Stepwise edits to a minibinder against DNA-binding protein HU

The target is the bacterial DNA-binding protein HU.

Target sequence: MREAKEVVGKTELAVALVDTLGVTKKDATEVINAVFGHISREAAGGKKVRIHGFGTFQVKHKEARIARNPMTGAEVNVPAKDVLVFKASNMSPGLNSTGRHISTEEFL

Starting binder sequence: PSFPEITARDLIRIIRRNGYYDNVRAIERAIRRGSIEELSEAYKRLGRRLLRERPSEDFMAEVFLYYLIFLMWLRANQ

This is the structural model for those sequences.
């Protein structure tokens, strides 16, 4: 079971923009924030942001529920919330190297 | 079609609608020639142009989304 979270931040994307466009790291970060701000706004407005061959961003509504803290057993009220999610395309880089499109259902 | 061709075709539709015809032609040429180097240069030219002209924020963000996705693909394939 994987227990550690590996976080890849905006720094790696910013470095790519600095290298390719010759802009400052600050300007590259502003562009990255604008991109993800745009995705968030469109998805929050009920749209799917779909990039063919890469994947789709959308907001999903999660209903309020009661869960238990696994460490203590205590009940936790989890309020309703909207969550931005991403689903990779079966054609995205690294998912299908054979040139054949494979649906998730075929995988099972 | 390859990943960079698929995403470039979508970007072409976006920028053509906004009147960026010279940039469309450069991207189309790169696709026809199968040249990732030319495609990369076409993307860089477009990105620099948008940073100079600063059209609408939503349009810039949409174009730079495709640019970032292309850069991620380049990194994964070098």
């Amino acid at each position: 079971m994987r227990e550690a979270k590996e976080v890849v931040g905006k720094t790696e994307l910013a470095v790519a923009l600095v290298d390719t466009l010759g802009v400052t790291k600050k300007d590259a970060t502003e562009v990255i924030n604008a991109v993800f701000g745009h995705i968030s706004r469109e998805a929050a407005g009920g749209k799917k942001v779909r990039i063919h061959g890469f994947g789709t961003f959308q907001v999903k509504h999660k209903e309020a529920r009661i869960a238990r803290n696994p460490m203590t057993g205590a009940e936790v009220n989890v309020p309703a919330k909207d969550v931005l999610v991403f689903k990779a395309s079966n054609m995205s880089p690294g998912l299908n190297s054979t040139g054949r499109h494979i649906s998730t259902e075929e995988f099972l | 079609p390859s990943f960079p061709e698929i995403t470039a075709r979508d970007l072409i539709r976006i920028i053509r609608r906004n009147g960026y015809y010279d940039n469309v032609r450069a991207i189309e040429r790169a696709i026809r020639r199968g040249s990732i180097e030319e495609l990369s240069e076409a993307y860089k030219r477009l990105g620099r142009r948008l940073l100079r002209e600063r059209p609408s924020e939503d349009f810039m963000a949409e174009v730079f989304l495709y640019y970032l996705i292309f850069l991620m693909w380049l990194r994964a394939n070098q």

All structures and outcomes described here are computed predictions, and none has been measured.

Step 1. The predicted binding verdict for G47A, R48D and D58S in the starting binder is much worsened. Beforehand, binder R48 hydrogen-bonds to the backbone of target T20 and rests on target L21, which binder G47 grazes, while binder D58 forms a salt bridge with target R41. The edited binder cannot be placed reliably. A short aspartate may lack the reach of arginine, but the edits cannot be judged separately.

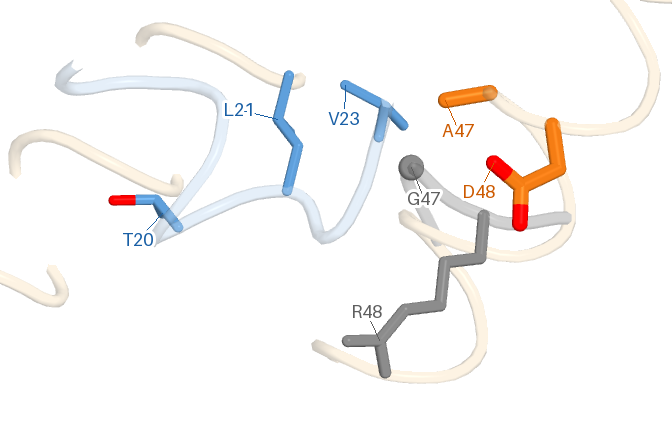
Binder edits R48D and G47A near target T20, L21 and V23, with old side chains in gray, new ones in orange and target residues in blue. In every panel, a dashed line is a polar contact in that particular model; only those that persist from model to model count as bonds in the text.

Step 2. Following I6S and F64L, the target is expected to be bound far more weakly than by the starting design. Binder I6, in helix 1, originally lies against target H52, and binder F64, in helix 4, against target L21 and V31. No dependable complex emerges afterwards. Both edits remove nonpolar surface, so either could be responsible.

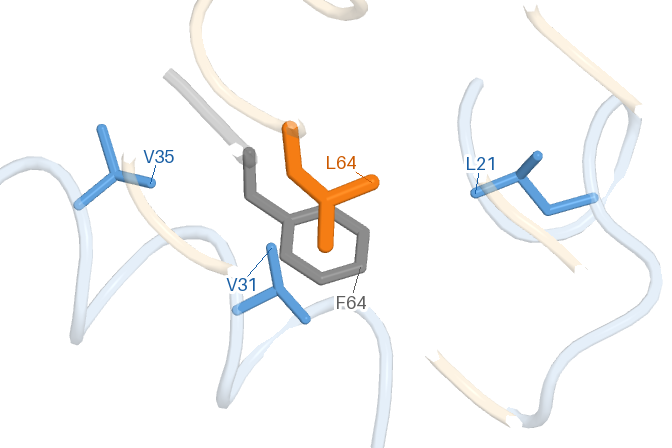
Binder edit F64L with target L21, V31 and V35.

Step 3. If L68W is introduced, the computed verdict for binding is impairment, and the starting design stays. Binder L68, in helix 4, sits against target L17 and V35. Tryptophan is plausibly too bulky for this hydrophobic site, although the variant's position on the target is too uncertain to show it.

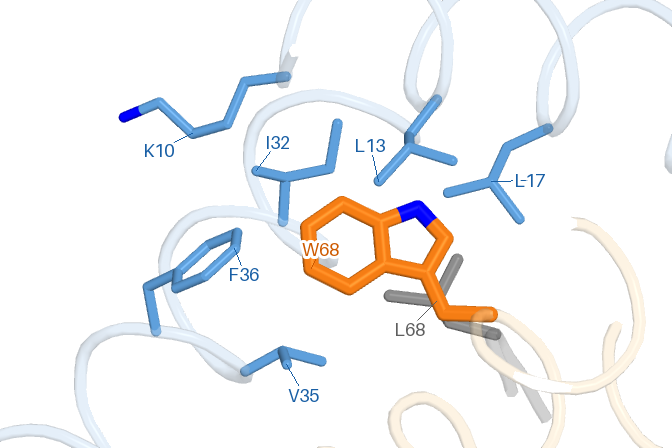
Binder edit L68W with target residues including L13, L17, I32 and V35.

Step 4. E62M, compared with the starting design, is predicted to enhance affinity. Binder E62, in helix 4, only brushes target H38, whereas methionine packs against it, probably because a flexible, uncharged chain suits the face of the ring. Elsewhere, binder R54 gains a salt bridge to target E30, binder E57 meets target A34, and binder D58 hydrogen-bonds to target H38. Binder R48 loses its bond to the target T20 backbone. The edit is carried forward.

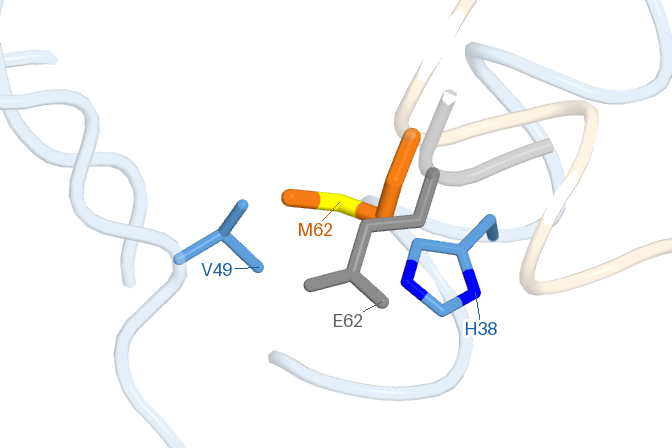
Binder edit E62M with target H38 and V49.

Step 5. If I15L and D58P are built into the best design so far, the target is predicted to find it a tighter partner. Binder position 15, in helix 1, has no lasting target contact in either form. Binder D58 packs and hydrogen-bonds with target H38 and pairs with target R41, but also lies near the like-charged target E42. Proline keeps only a glancing touch on H38. Relief of repulsion or a stiffer start to helix 4 might outweigh the lost bonds, though I15L may also contribute. Both edits are kept.

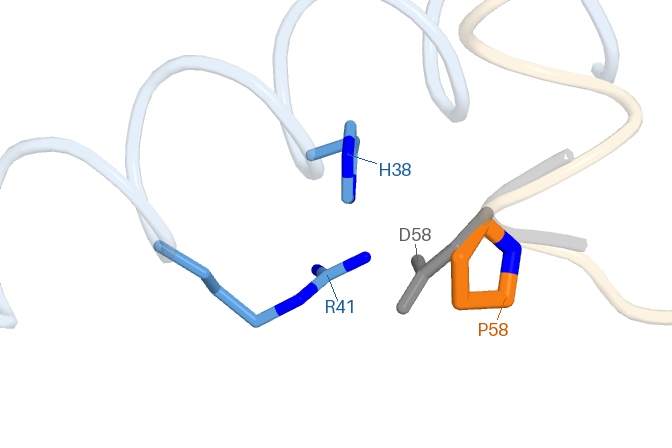
Binder edit D58P with target H38 and R41.

Step 6. The binder with S40D and F64M is predicted to fall far short of the best design so far. Binder S40, in helix 3, makes no regular contact with the target, while binder F64 rests on target V31. The variant has no trustworthy docked arrangement. Losing the rigid ring is a possible cause, but the added charge cannot be excluded.

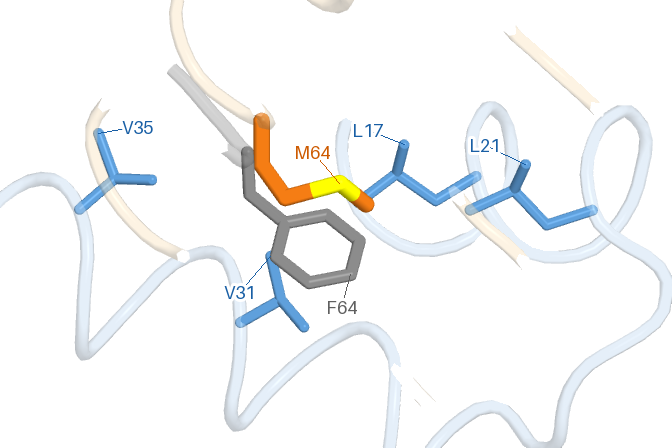
Binder edit F64M with target L17, L21, V31 and V35.

Step 7. For E38K, G47V and F59V, the modelled binding verdict is greatly worsened. Binder positions 38 and 59 stay off the interface. Valine at binder position 47, in helix 3, reaches target L21, which glycine does not steadily touch. Binder F64 gains target A34, but binder F3 parts from target F54, binder E57 leaves A34, and binder Y67 loses its hydrogen bond to target T20. These scattered changes suggest that the binder sits differently.

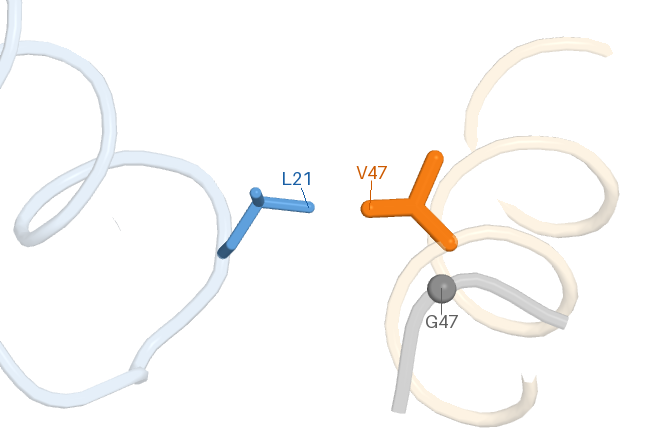
Binder edit G47V with target L21.

Step 8. Following L68V, the target is predicted to be held much less well than by the best design so far. Binder L68 contacts target L17, I32 and V35, while valine meets only target L13. The shorter, beta-branched residue probably underfills the site and is less suited to a helix. Together with step 3, this points to a close requirement for size and shape.

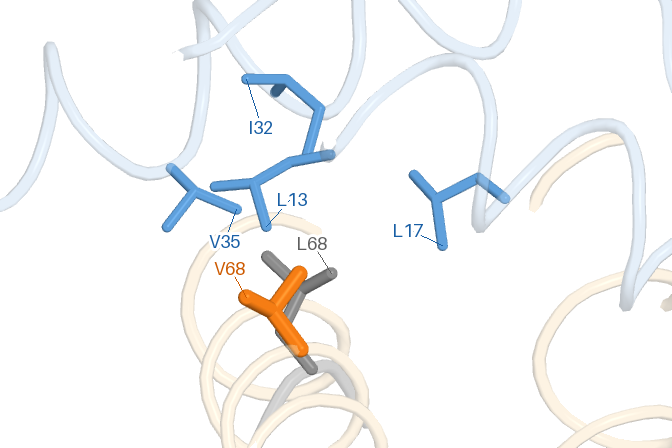
Binder edit L68V with target L13, L17, I32 and V35.

Step 9. If I14Y, L50V and M60F are introduced, the predicted verdict for binding is severe impairment. None of the original binder residues, in helices 1, 3 and 4 respectively, consistently touches the target, and the variant cannot be positioned with confidence. Contacts do not explain the result; disturbed packing within the binder is one possibility.

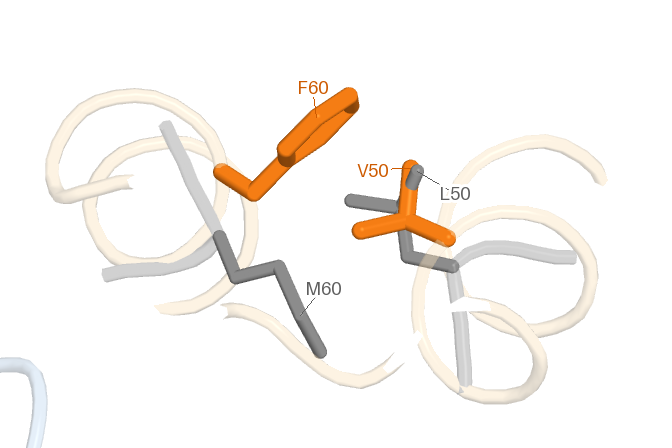
Binder edits M60F and L50V, with no target residue near enough to be drawn.

Step 10. T7L, R48H and F64I, compared with the best design so far, are predicted to reduce affinity. Binder T7 grazes target H52, and leucine also grazes target I51. Binder H48 keeps arginine's packing and backbone hydrogen bond with target L21. Binder I64 retains target V31 and adds V35. Binder A61 and M62 gain target V35 and V49, respectively. However, binder D10 loses its hydrogen bond to target H52, binder K44 its packing on target T20, and binder R54 its salt bridge to target E30. The extra nonpolar contact apparently does not compensate.

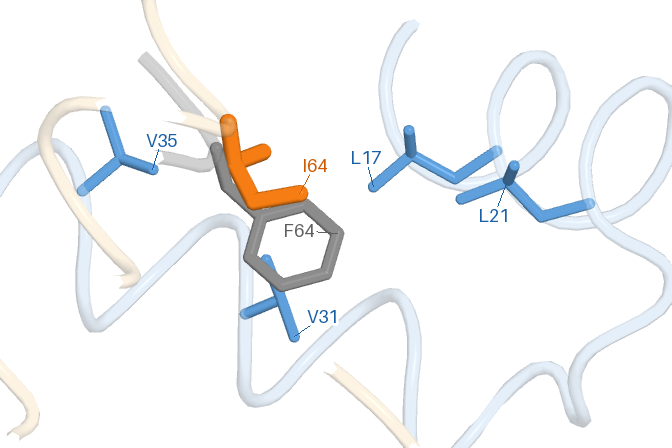
Binder edit F64I with target L17, L21, V31 and V35.

Step 11. If F3L, Y67W and R75N are engineered into the binder, the target is expected to find it a far looser partner. Binder F3, in helix 1, covers target G53, F54 and P93. Binder Y67, in helix 4, lies on target L17 and L21 and hydrogen-bonds to target T20, while binder R75 has no stable partner on the target. No reliable pose remains afterwards. Losing the ring at position 3 or the hydroxyl at 67 could matter, but neither is tested alone.

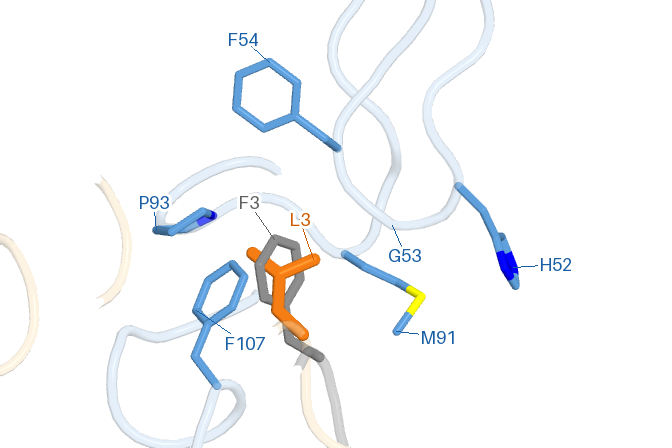
Binder edit F3L with target residues including G53, F54 and P93.

Step 12. The binder with G47V alone is computed to underperform the best design so far by a wide margin. Valine again adds contact with target L21, but binder L51 and E57 separate from target V23 and A34, respectively, and binder D10 loses its hydrogen bond to target H52. This edit thus suffices for a loss like that in step 7. Glycine probably allows a close approach of helix 3 that valine obstructs.

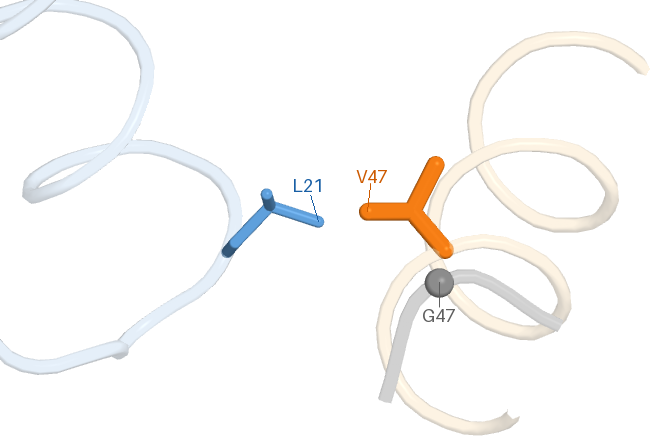
Binder edit G47V beside target L21.

Step 13. With A8G and F64M in the binder, predicted binding is much worsened. Binder position 8 has no persistent target contact either way, and binder M64 touches target V31 as phenylalanine does. The hydrogen bond from binder D10 to target H52 disappears. These modest changes hardly explain so large a drop. Glycine may loosen helix 1, or methionine may replace the ring poorly, which would also fit step 6.

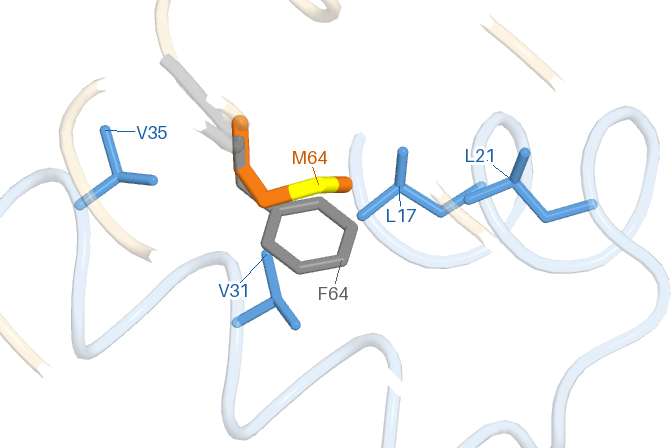
Binder edit F64M beside target L17, L21, V31 and V35.

Step 14. Following P58L and L65V, the target is expected to be bound far worse than by the best design so far. Binder P58 only skims target H38, whereas binder L65, in helix 4, nestles among target V35, I39 and I51. The variant's placement is uncertain. Valine may be too short for this hydrophobic patch, though removing the proline could also contribute.

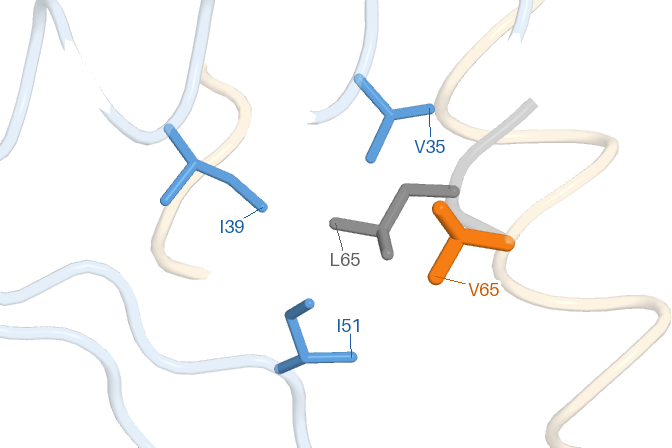
Binder edit L65V with target V35, I39 and I51.

Step 15. If I12A, N23L and M72G are introduced, the predicted verdict for binding is improvement. Binder positions 12 and 23, in helices 1 and 2, remain without steady target contacts. Binder M72, in helix 4, touches target F54, and glycine gives this up. Binder M62 gains target V49 and binder F64 gains target L17, while a hydrogen bond from binder D10 to target H52 drops out in this comparison. Removing bulk may let helix 4 settle differently, or the other edits may act through the fold. All three are carried forward.

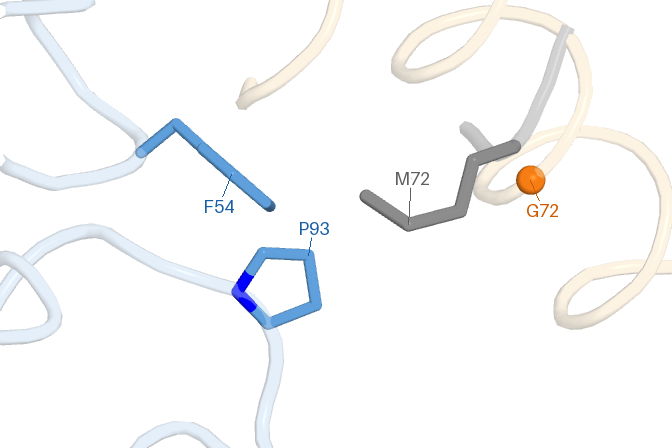
Binder edit M72G with target F54 and P93.

Step 16. E57D, compared with the best design so far, is predicted to lower affinity. Binder E57, in helix 4, lies against target A34 and forms a salt bridge with target R41. Aspartate keeps neither contact, and binder F64 also loses target L17. Since the charge is unchanged, glutamate's extra length seems to be what matters.

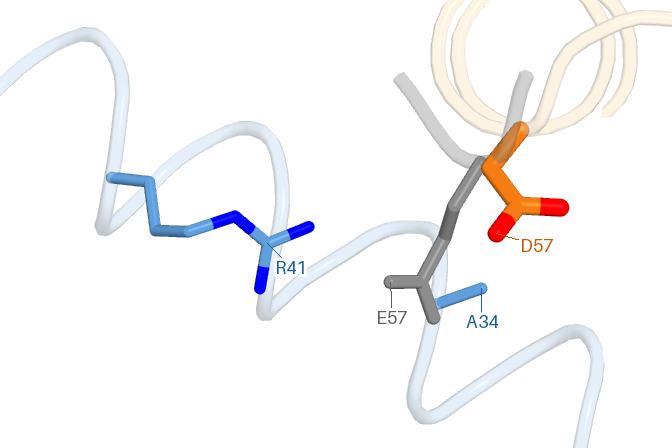
Binder edit E57D with target A34 and R41.

The best design overall comes from step 15 and carries I12A, I15L, N23L, D58P, E62M and M72G. It is predicted to bind far better than the starting design, and its interface is modelled with confidence.

Final binder sequence: PSFPEITARDLARILRRNGYYDLVRAIERAIRRGSIEELSEAYKRLGRRLLRERPSEPFMAMVFLYYLIFLGWLRANQ

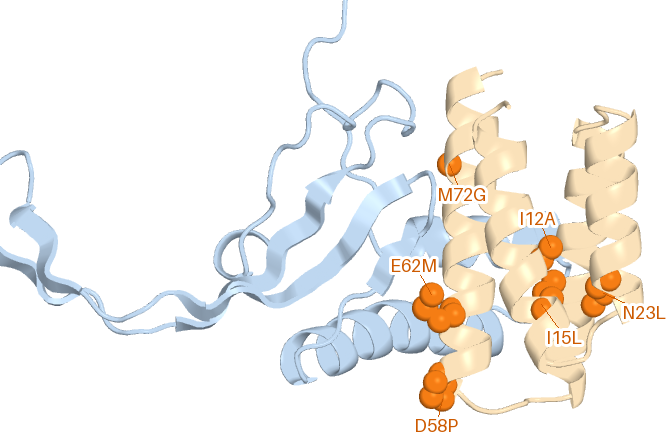
The whole final complex, with the target in pale blue, the binder in pale orange and side chains that differ from the start as orange spheres.

The predictions favor a binder whose helix 4 lays well-fitted nonpolar side chains on target L17, L21, V31, I32, V35, I39 and I51. Binder F64, L65, Y67 and L68 carry this core, supported by Y66 and I69. Single edits give the clearest preferences in the binder: leucine over valine or tryptophan at 68, methionine over glutamate at 62 beside target H38, glutamate over aspartate at 57 to reach target R41, and glycine over valine at 47. Aromatic residues at binder positions 3, 64 and 67, leucine at 65, proline at 58 and glycine at 72 also appear favored, but that evidence comes from combined edits, and it supports tyrosine rather than tryptophan at 67.

Around the core, the best model places binder F3 on target G53, F54, S92 and P93. Binder D10 bonds to the backbone of target H52, binder R48 bonds to the backbone of target T20 and L21, and binder R54 pairs with target D27 and E30. The predictions argue against crowding position 47, shortening side chains that must reach the target, and trading these polar links for extra nonpolar contact.